The starting design is a 65-residue minibinder, modelled against a GIY-YIG domain-containing protein from the Parcubacteria group. It sits mostly on target loops and a short helical stretch.

Target sequence, possibly one domain of the protein: MQLAWQKCLGDVWGPLLTVDLSHSHFNGMEGVYIIWQGNGPVIRVGQGIIRDRLSAHRRDTDITAYQNLYVTWAPVSAACRNGVERYLANILKPRVGDAFPNVNPIQAFLPWPWQMI

Starting binder sequence: RSMDKIISENYKSLVGKTIEYIDKDGNIKKAIVTKDGKDISVDFYQKDSKGEWVQLRTEFDNPNQ

This is the structural model for those sequences.
């Protein structure tokens, strides 16, 4: 599944802690997301209402203990979100997270051009 | 420089416009620049083999970057 992974203007990844969640871009934005440390591990994957999920993760000290956090997200239909999240959790092995959905994974392309991020 | 980068660097002057272009690899692309209040977004698309527009990404202006 090809996903439209989102960025900030200038072709840059959004910093988790400072990206403007009040921006109208997030109105109606639902899908999957990836949080990672720059030049480091994937920290968290998830799905839902993107504004709400990112707002909550900013308050999660298990995540914010990492420095240089970036985030990207992609719109995904409600029917596919759990399957895509399962797939992302399986291949990215995020450092933080509880049980991911017990569903068949749906393959999706990653936001990075190389699989060894 | 790629057209995507030129659009991203000049987005303020492009508000309200749709820019169609062809990249160095021959892909047919467009960018749609919109404003909602103070918020500006650029939606980048590529035409697939069936002639349908597929969104590649949105880039939005982040005042905190």
């Amino acid at each position: 599944m090809q996903l439209a992974w989102q960025k900030c203007l200038g072709d840059v990844w959004g910093p988790l802690l400072t990206v403007d969640l009040s921006h109208s871009h997030f109105n109606g934005m639902e899908g999957v997301y990836i949080i990672w440390q720059g030049n480091g591990p994937v920290i968290r994957v998830g799905q839902g209402i993107i504004r709400d999920r990112l707002s909550a993760h900013r308050r999660d000290t298990d995540i914010t203990a990492y420095q240089n956090l970036y985030v990207t997200w992609a719109p995904v239909s409600a029917a596919c979100r759990n399957g895509v999240e399962r797939y992302l959790a399986n291949i990215l092995k995020p450092r933080v997270g509880d049980a991911f959905p017990n569903v068949n994974p749906i393959q999706a392309f990653l936001p990075w051009p190389w699989q060894m991020i | 420089r790629s057209m995507d980068k030129i659009i991203s660097e000049n987005y303020k002057s492009l508000v309200g416009k749709t820019i169609e272009y062809i990249d160095k690899d021959g892909n047919i692309k467009k960018a749609i620049v919109t404003k909602d209040g103070k918020d500006i977004s650029v939606d980048f698309y590529q035409k697939d083999s069936k002639g349908e527009w597929v969104q590649l990404r949105t880039e939005f202006d982040n005042p905190n970057q």

The binder's fourth strand runs along the target, with Thr58 and Phe60 making backbone hydrogen bonds to the target's Gln6 to Leu9 segment. Its third strand meets target His23 and Ser24, its tail reaches target Thr18 to Asp20, and its Tyr11 and Val42 rest on target Leu9.

All structures and effects here come from comparing computed predictions, and none is measured. Each trial mutates the best design so far and is judged against it.

## Trial 1: positions 59 and 65

The binder variant with p.Glu59Arg and p.Gln65Val has much lower predicted affinity than the starting design. Binder Glu59 lies along target Lys7, Cys8 and Leu9 and hydrogen-bonds to the backbone of target Gly10 and Asp11, while binder Gln65 bonds to the backbone of target Leu9. The variant cannot be placed reliably and is dropped. Arginine might look attractive beside the target's acidic Asp11, but its side chain cannot accept hydrogen bonds as glutamate does, which may contribute.

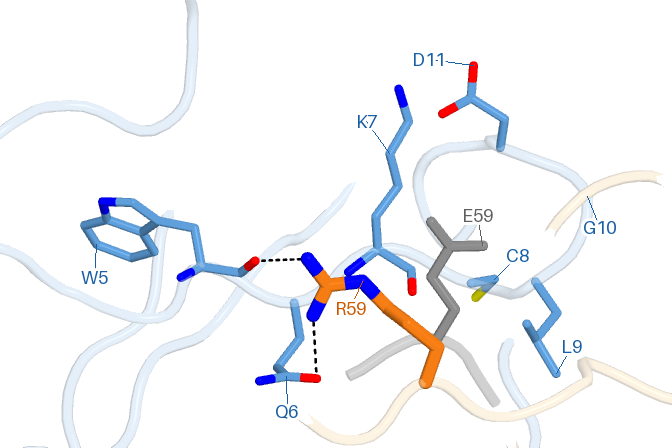
The site of p.Glu59Arg, with the old side chain in gray, the new one in orange and target Trp5 through Asp11 in blue. These views use one predicted model apiece and draw its polar contacts as dashes; the text goes by what most predictions agree on, which may be fewer bonds.

## Trial 2: positions 55 and 61

For p.Gln55Met with p.Asp61Glu, the model expects binding to hold about level. Binder Met55 only grazes target Ala4, where glutamine packed, and binder Glu61 gives up aspartate's hydrogen bonds to target His23. Binder Glu59 also loses its bond to target Gly10, but binder Ser8 gains bonds to the backbone of target Gly10 and Asp11, perhaps compensating. Neither mutation is kept.

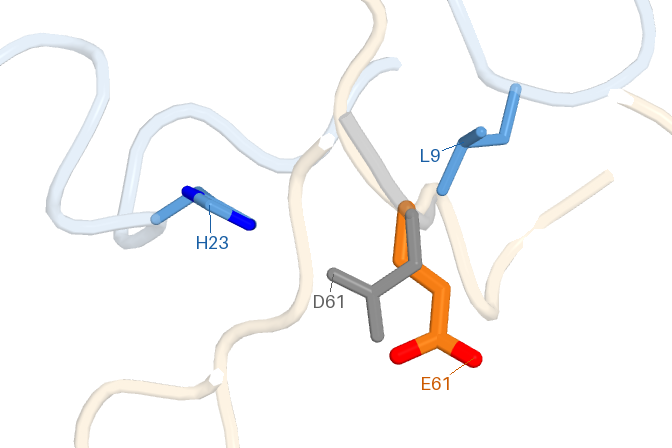
The binder's p.Asp61Glu, shown with target Leu9 and His23.

## Trial 3: positions 60 and 64

This trial tries p.Phe60Ser and p.Asn64Leu, and binding drops steeply, according to the model. Binder Phe60 nestles among target Lys7, Cys8, Val19, His23, His25, Phe26 and Trp73, and binder Asn64 hydrogen-bonds to the backbone of target Thr18. No dependable arrangement emerges for the variant, which is discarded. Serine is probably too small and polar for that aromatic-rich patch, and leucine's side chain cannot hydrogen-bond, so both changes could be costly.

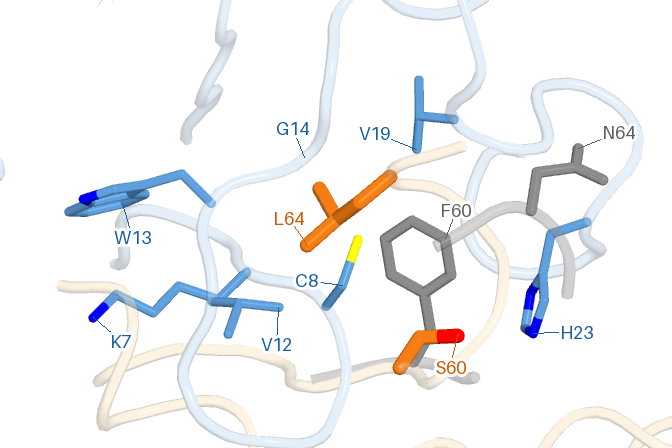
The p.Phe60Ser and p.Asn64Leu variant laid onto the earlier design's pose, with target residues including Cys8, Val19 and His23.

## Trial 4: positions 55 and 56

Consider p.Gln55Tyr with p.Leu56Ser. Together they make little difference to predicted binding. Binder Tyr55 still rests on target Ala4 and adds a hydrogen bond to target Gln6, while position 56 stays at the fringe of the interface. Elsewhere, hydrogen bonds are lost from the backbone of binder Asp61 to target His23 and from binder Gln65 to target Leu9. Gains and losses may cancel, and the starting design stays.

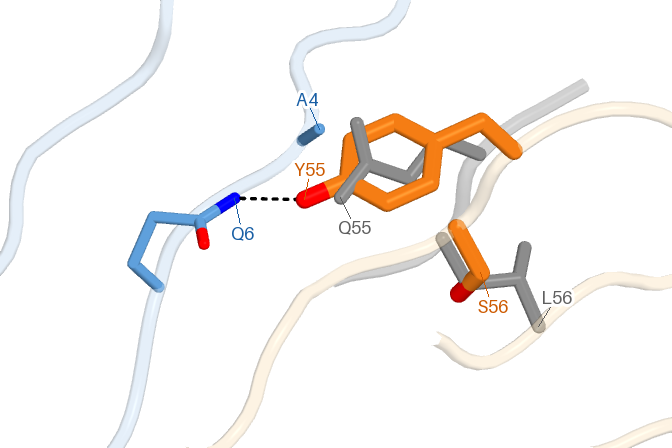
The binder's p.Gln55Tyr and p.Leu56Ser, with target Ala4 and Gln6.

## Trial 5: positions 38 and 62

With p.Lys38Arg and p.Asn62Arg, predicted affinity is sharply down. Binder Lys38 forms a salt bridge with target Asp20, and binder Asn62 tucks against target Cys8 and Val19 while bonding to that same aspartate's backbone. The variant's placement is too uncertain to show new contacts, and it is set aside. Arginine preserves the charge at position 38, so its bulk at position 62 is the likelier problem.

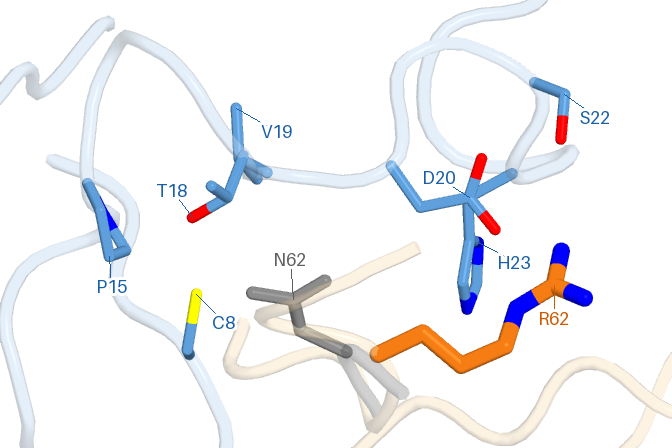
The site of p.Asn62Arg, with target residues including Cys8, Val19 and Asp20.

## Trial 6: positions 13 and 40

The variant carrying p.Ser13Glu and p.Ile40Thr has higher predicted affinity than the best design so far. Binder position 13 makes no lasting contact with the target before or after, and binder Thr40 keeps the backbone hydrogen bond that isoleucine made to target His23. The one new contact is elsewhere, where binder Arg57 settles against target Lys7. The benefit may therefore be indirect, and neither mutation can be credited alone. Both are carried forward.

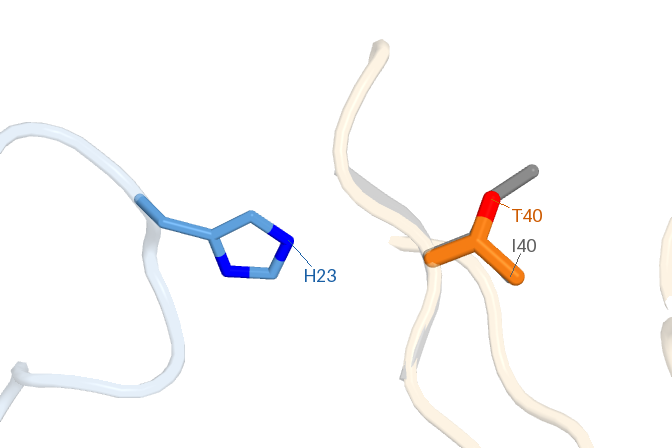
The binder's p.Ile40Thr beside target His23.

## Trial 7: positions 3 and 63

For p.Met3Ile with p.Pro63Lys, the model expects binding to rise. Neither methionine nor isoleucine at binder position 3 engages the target steadily. In the binder's tail, Pro63 simply rested against target Asp20, whereas Lys63 forms a salt bridge with it. Pairing opposite charges is a plausible source of the gain, though Ile3 could contribute from within the binder. Both mutations join the best design so far.

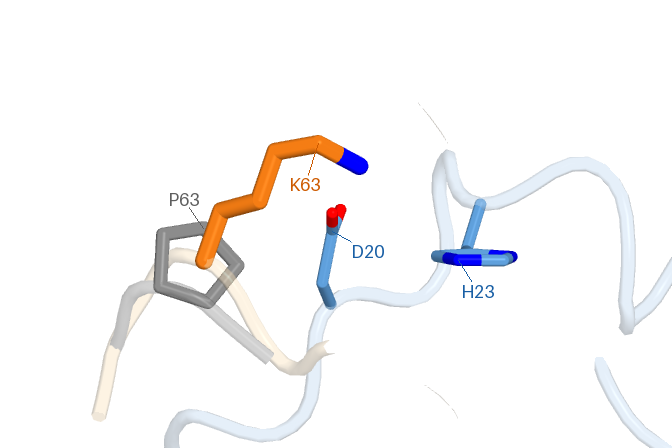
The binder's p.Pro63Lys, with target Asp20 and His23.

## Trial 8: positions 28 and 64

When p.Ile28Glu and p.Asn64Ser are tried, modelled binding drops a long way. Binder Ser64 keeps the hydrogen bond to the backbone of target Thr18, but its packing moves from that residue to target Asp20. Binder position 28 has no stable target contact in either form. These small shifts hardly explain so large a loss. Swapping a strand-favoring hydrophobic residue for a charged one might unsettle the binder's own fold. The pair is rejected.

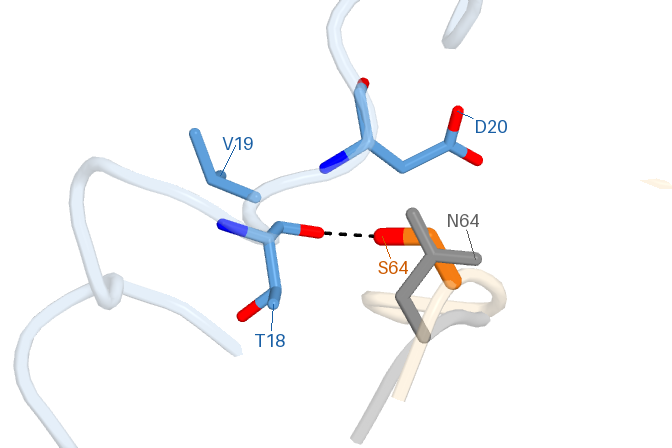
The site of p.Asn64Ser, with target Thr18, Val19 and Asp20.

## Trial 9: positions 11 and 40

Now take p.Tyr11Arg and p.Thr40Tyr, which leave predicted binding about where it was. Binder Arg11 leans on target Leu9 as tyrosine did, and binder Tyr40 retains the backbone bond to target His23, which needs no particular side chain. Binder Asp36 gains contact with target Ser24. One salt bridge appears, from binder Arg57 to target Asp11, as another disappears, from binder Lys63 to target Asp20. The exchange seems roughly even, and neither mutation is adopted.

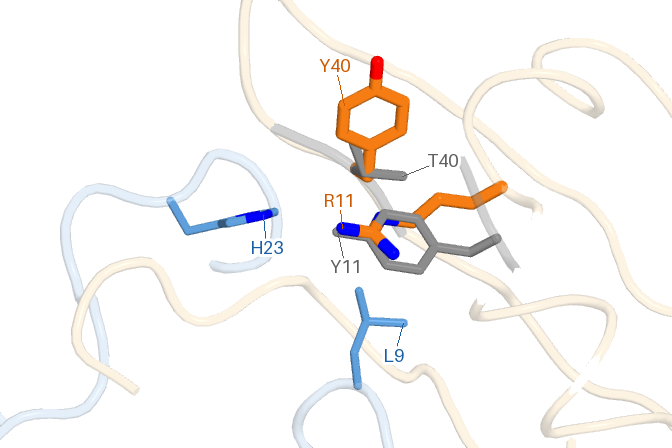
The binder's p.Thr40Tyr and p.Tyr11Arg, with target Leu9 and His23.

## Trial 10: positions 55 and 63

With p.Gln55Leu and p.Lys63Pro, expected affinity is far down. Binder Leu55 sits on target Ala4 just as glutamine does. Restoring binder Pro63 turns a salt bridge with target Asp20 into simple packing, and binder Arg57 leaves target Lys7. Contacts gained elsewhere, including a bridge from binder Lys38 to target Asp20, do not rescue the variant. Since position 55 tolerated methionine and tyrosine, proline is the likelier cause, and the design keeps Gln55 and Lys63.

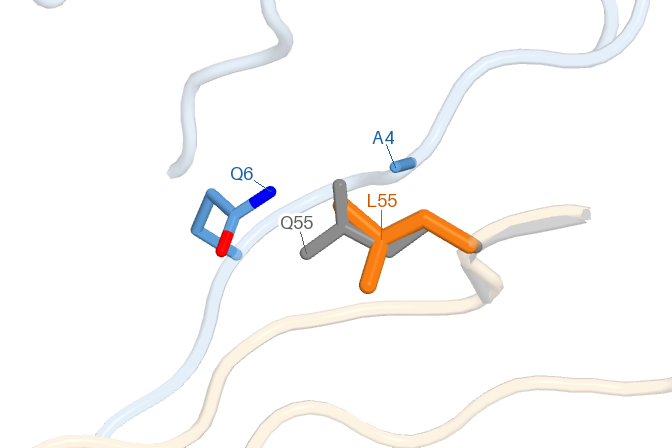
The site of p.Gln55Leu, with target Ala4 and Gln6.

## Trial 11: positions 10 and 43

The variant with p.Asn10Val and p.Asp43Ser shows increased predicted affinity relative to the best design so far. Neither position, in the binder's helix and third strand respectively, holds a steady target contact before or after. Elsewhere, binder Asp36 meets target Ser24 and binder Arg57 bridges to target Asp11, while binder Lys63 loses its bridge to target Asp20. The same exchange brought no gain in trial 9, so the contacts do not explain this result. Both mutations are carried forward.

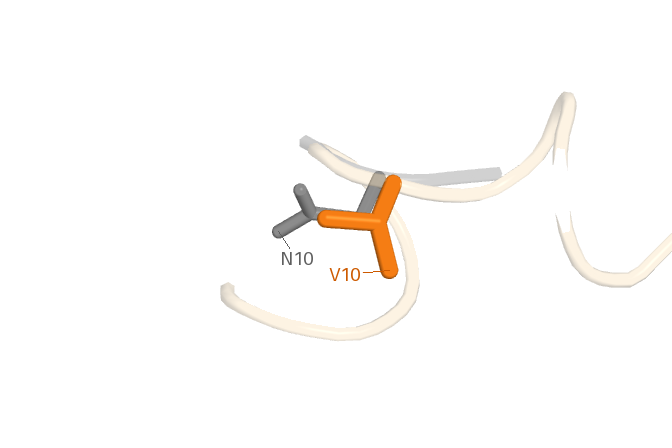
The binder's p.Asn10Val, with no target residue near enough to be drawn.

## Trial 12: positions 39 and 41

For p.Asp39Gly with p.Ser41Asn, the model expects binding to fall. Binder Asp39 lies against target His23 and Ser24 and hydrogen-bonds to the latter, whereas glycine only brushes the histidine. Binder Asn41 gains packing and a hydrogen bond with target His25, but binder Thr40 loses its backbone bond to target His23. Glycine's flexibility and missing side chain may loosen the third strand by more than asparagine can repay. Neither change is kept.

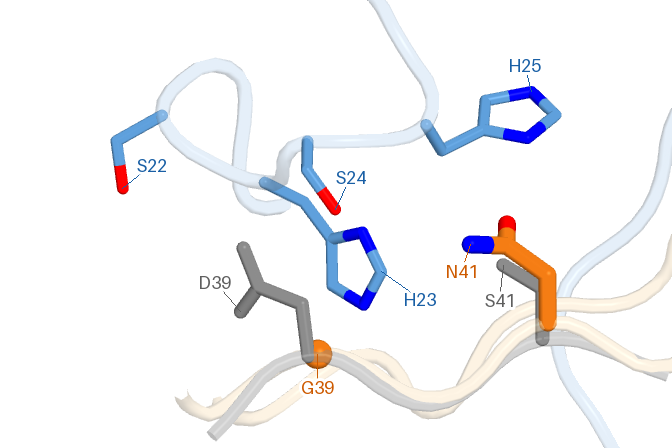
The binder's p.Asp39Gly and p.Ser41Asn, with target Ser22 through His25.

## Trial 13: positions 39 and 58

Trying p.Asp39Glu with p.Thr58Ser makes binding drop heavily in the model. Binder Glu39 hydrogen-bonds to target His23 and Ser24 but no longer packs against the serine. Binder Ser58, lacking threonine's methyl group, loses contact with target His25, along with a backbone bond to target Gln6. Binder Thr40 and Asp61 both lose bonds to target His23, though a few contacts form elsewhere. The result suggests that exact side-chain shape matters at one or both positions, and the pair is dropped.

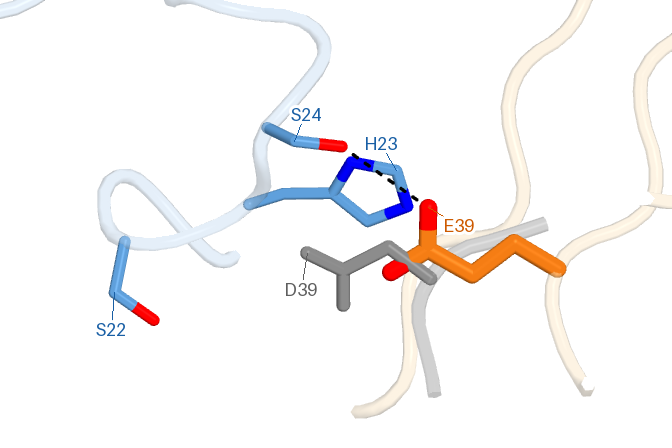
The site of p.Asp39Glu, with target Ser22, His23 and Ser24.

## Trial 14: positions 8 and 62

Turn to p.Ser8Gln and p.Asn62Leu, which together badly hurt predicted binding. Binder Ser8 only skims target Leu9 and Gly10, whereas binder Asn62 fits against target Cys8 and Val19 and bonds to the backbone of target Asp20. The model finds no convincing placement for the variant, and it is discarded. Leucine is close to asparagine in size but lacks its amide, so loss of that group could explain both this result and the one with arginine.

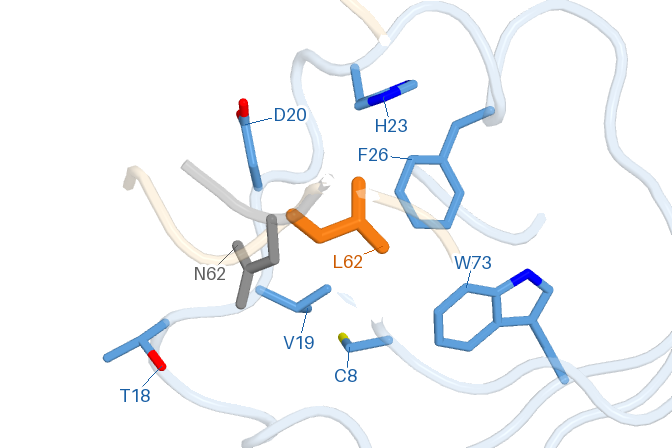
The binder's p.Asn62Leu, with target residues including Cys8, Val19, Asp20 and Trp73.

## Trial 15: positions 59 and 60

With p.Glu59Asp and p.Phe60Thr, computed affinity is steeply down. The variant has no trustworthy bound structure, so only the old contacts offer clues. Aspartate keeps the charge of binder Glu59 but may not reach the backbone of target Gly10 and Asp11. Threonine, like serine earlier, probably cannot fill the space that binder Phe60 occupies beside target Val19, Phe26 and Trp73. Neither mutation is retained.

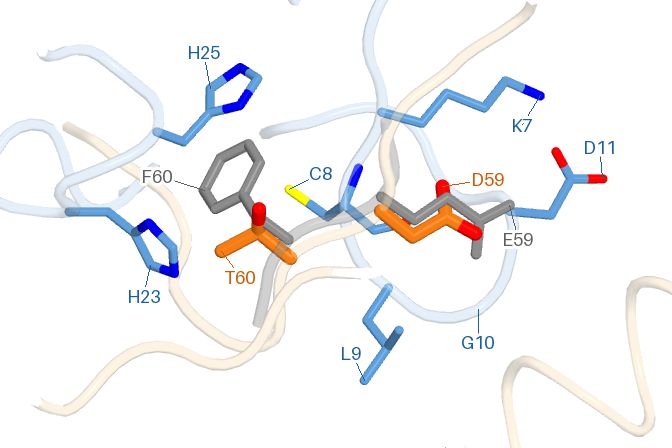
The p.Phe60Thr and p.Glu59Asp variant laid onto the earlier design's pose, with target Lys7 through Asp11, His23 and His25.

## Trial 16: positions 59 and 65

The variant bearing p.Glu59Gln and p.Gln65Met has far lower predicted affinity than the best design so far. Its position on the target is unresolved, and it is rejected. In the best design so far, Gln65 makes only glancing contact with target Cys8, Leu9 and Val12, which points suspicion at position 59. Glutamine has glutamate's length without its charge, and may hold the backbone of target Gly10 and Asp11 less well.

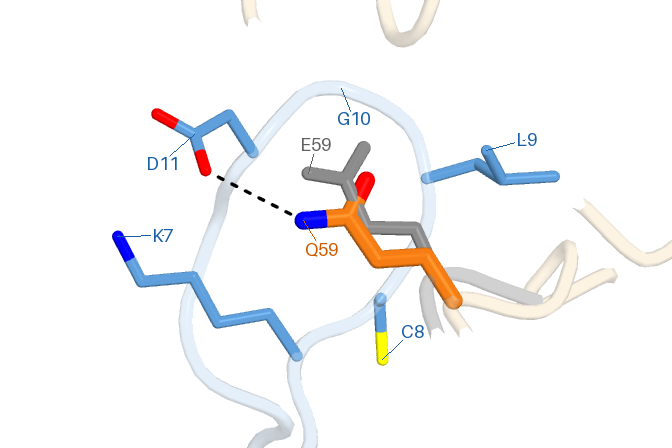
The site of p.Glu59Gln, with target Lys7 through Asp11.

## The final design

The overall best is the design from trial 11, which is predicted to bind far better than the start and has a confidently modelled interface. It carries p.Met3Ile, p.Asn10Val, p.Ser13Glu, p.Ile40Thr, p.Asp43Ser and p.Pro63Lys.

Final binder sequence: RSIDKIISEVYKELVGKTIEYIDKDGNIKKAIVTKDGKDTSVSFYQKDSKGEWVQLRTEFDNKNQ

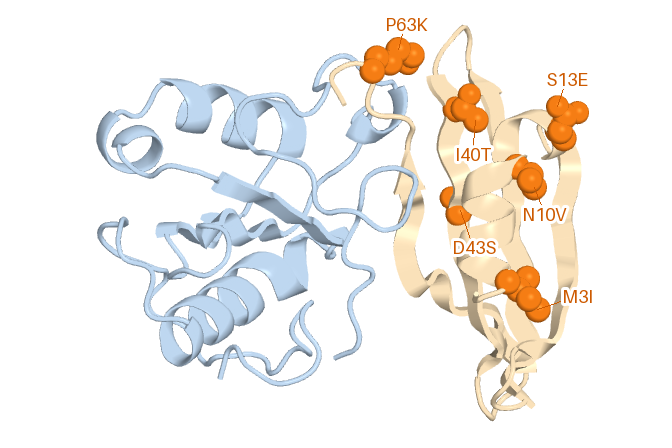
The whole final complex, with the target in pale blue, the binder in pale orange and side chains that differ from the start as orange spheres.

## What this target wants from a binder

The predictions favor a binder strand hydrogen-bonded along target Gln6 to Leu9. On that strand they favor threonine at position 58 against target His25, glutamate at 59 reaching the backbone of target Gly10 and Asp11, and a large aromatic ring at 60 beside target Val19, Phe26 and Trp73. Compact polar residues complete the interface: binder Asp39 at target Ser24, binder Asp61 at target His23, and binder Asn62 and Asn64 at the backbone of target Asp20 and Thr18. Because mutations always came in pairs, these individual preferences are inferences.

Binder positions 11, 40 and 55 appear more tolerant, and designs with lysine at 63 fare better than those with proline, although its salt bridge is absent from the final model. Positions without direct contact also deserve attention, since every improving pair includes one.

The predictions argue against shrinking binder Phe60, replacing Asn62 with a bulky or nonpolar residue, or changing the length of Asp39. They also argue against removing the acid at binder position 39 or 59 merely because a target aspartate lies nearby, as its hydrogen bonds appear to be worth more than the repulsion costs.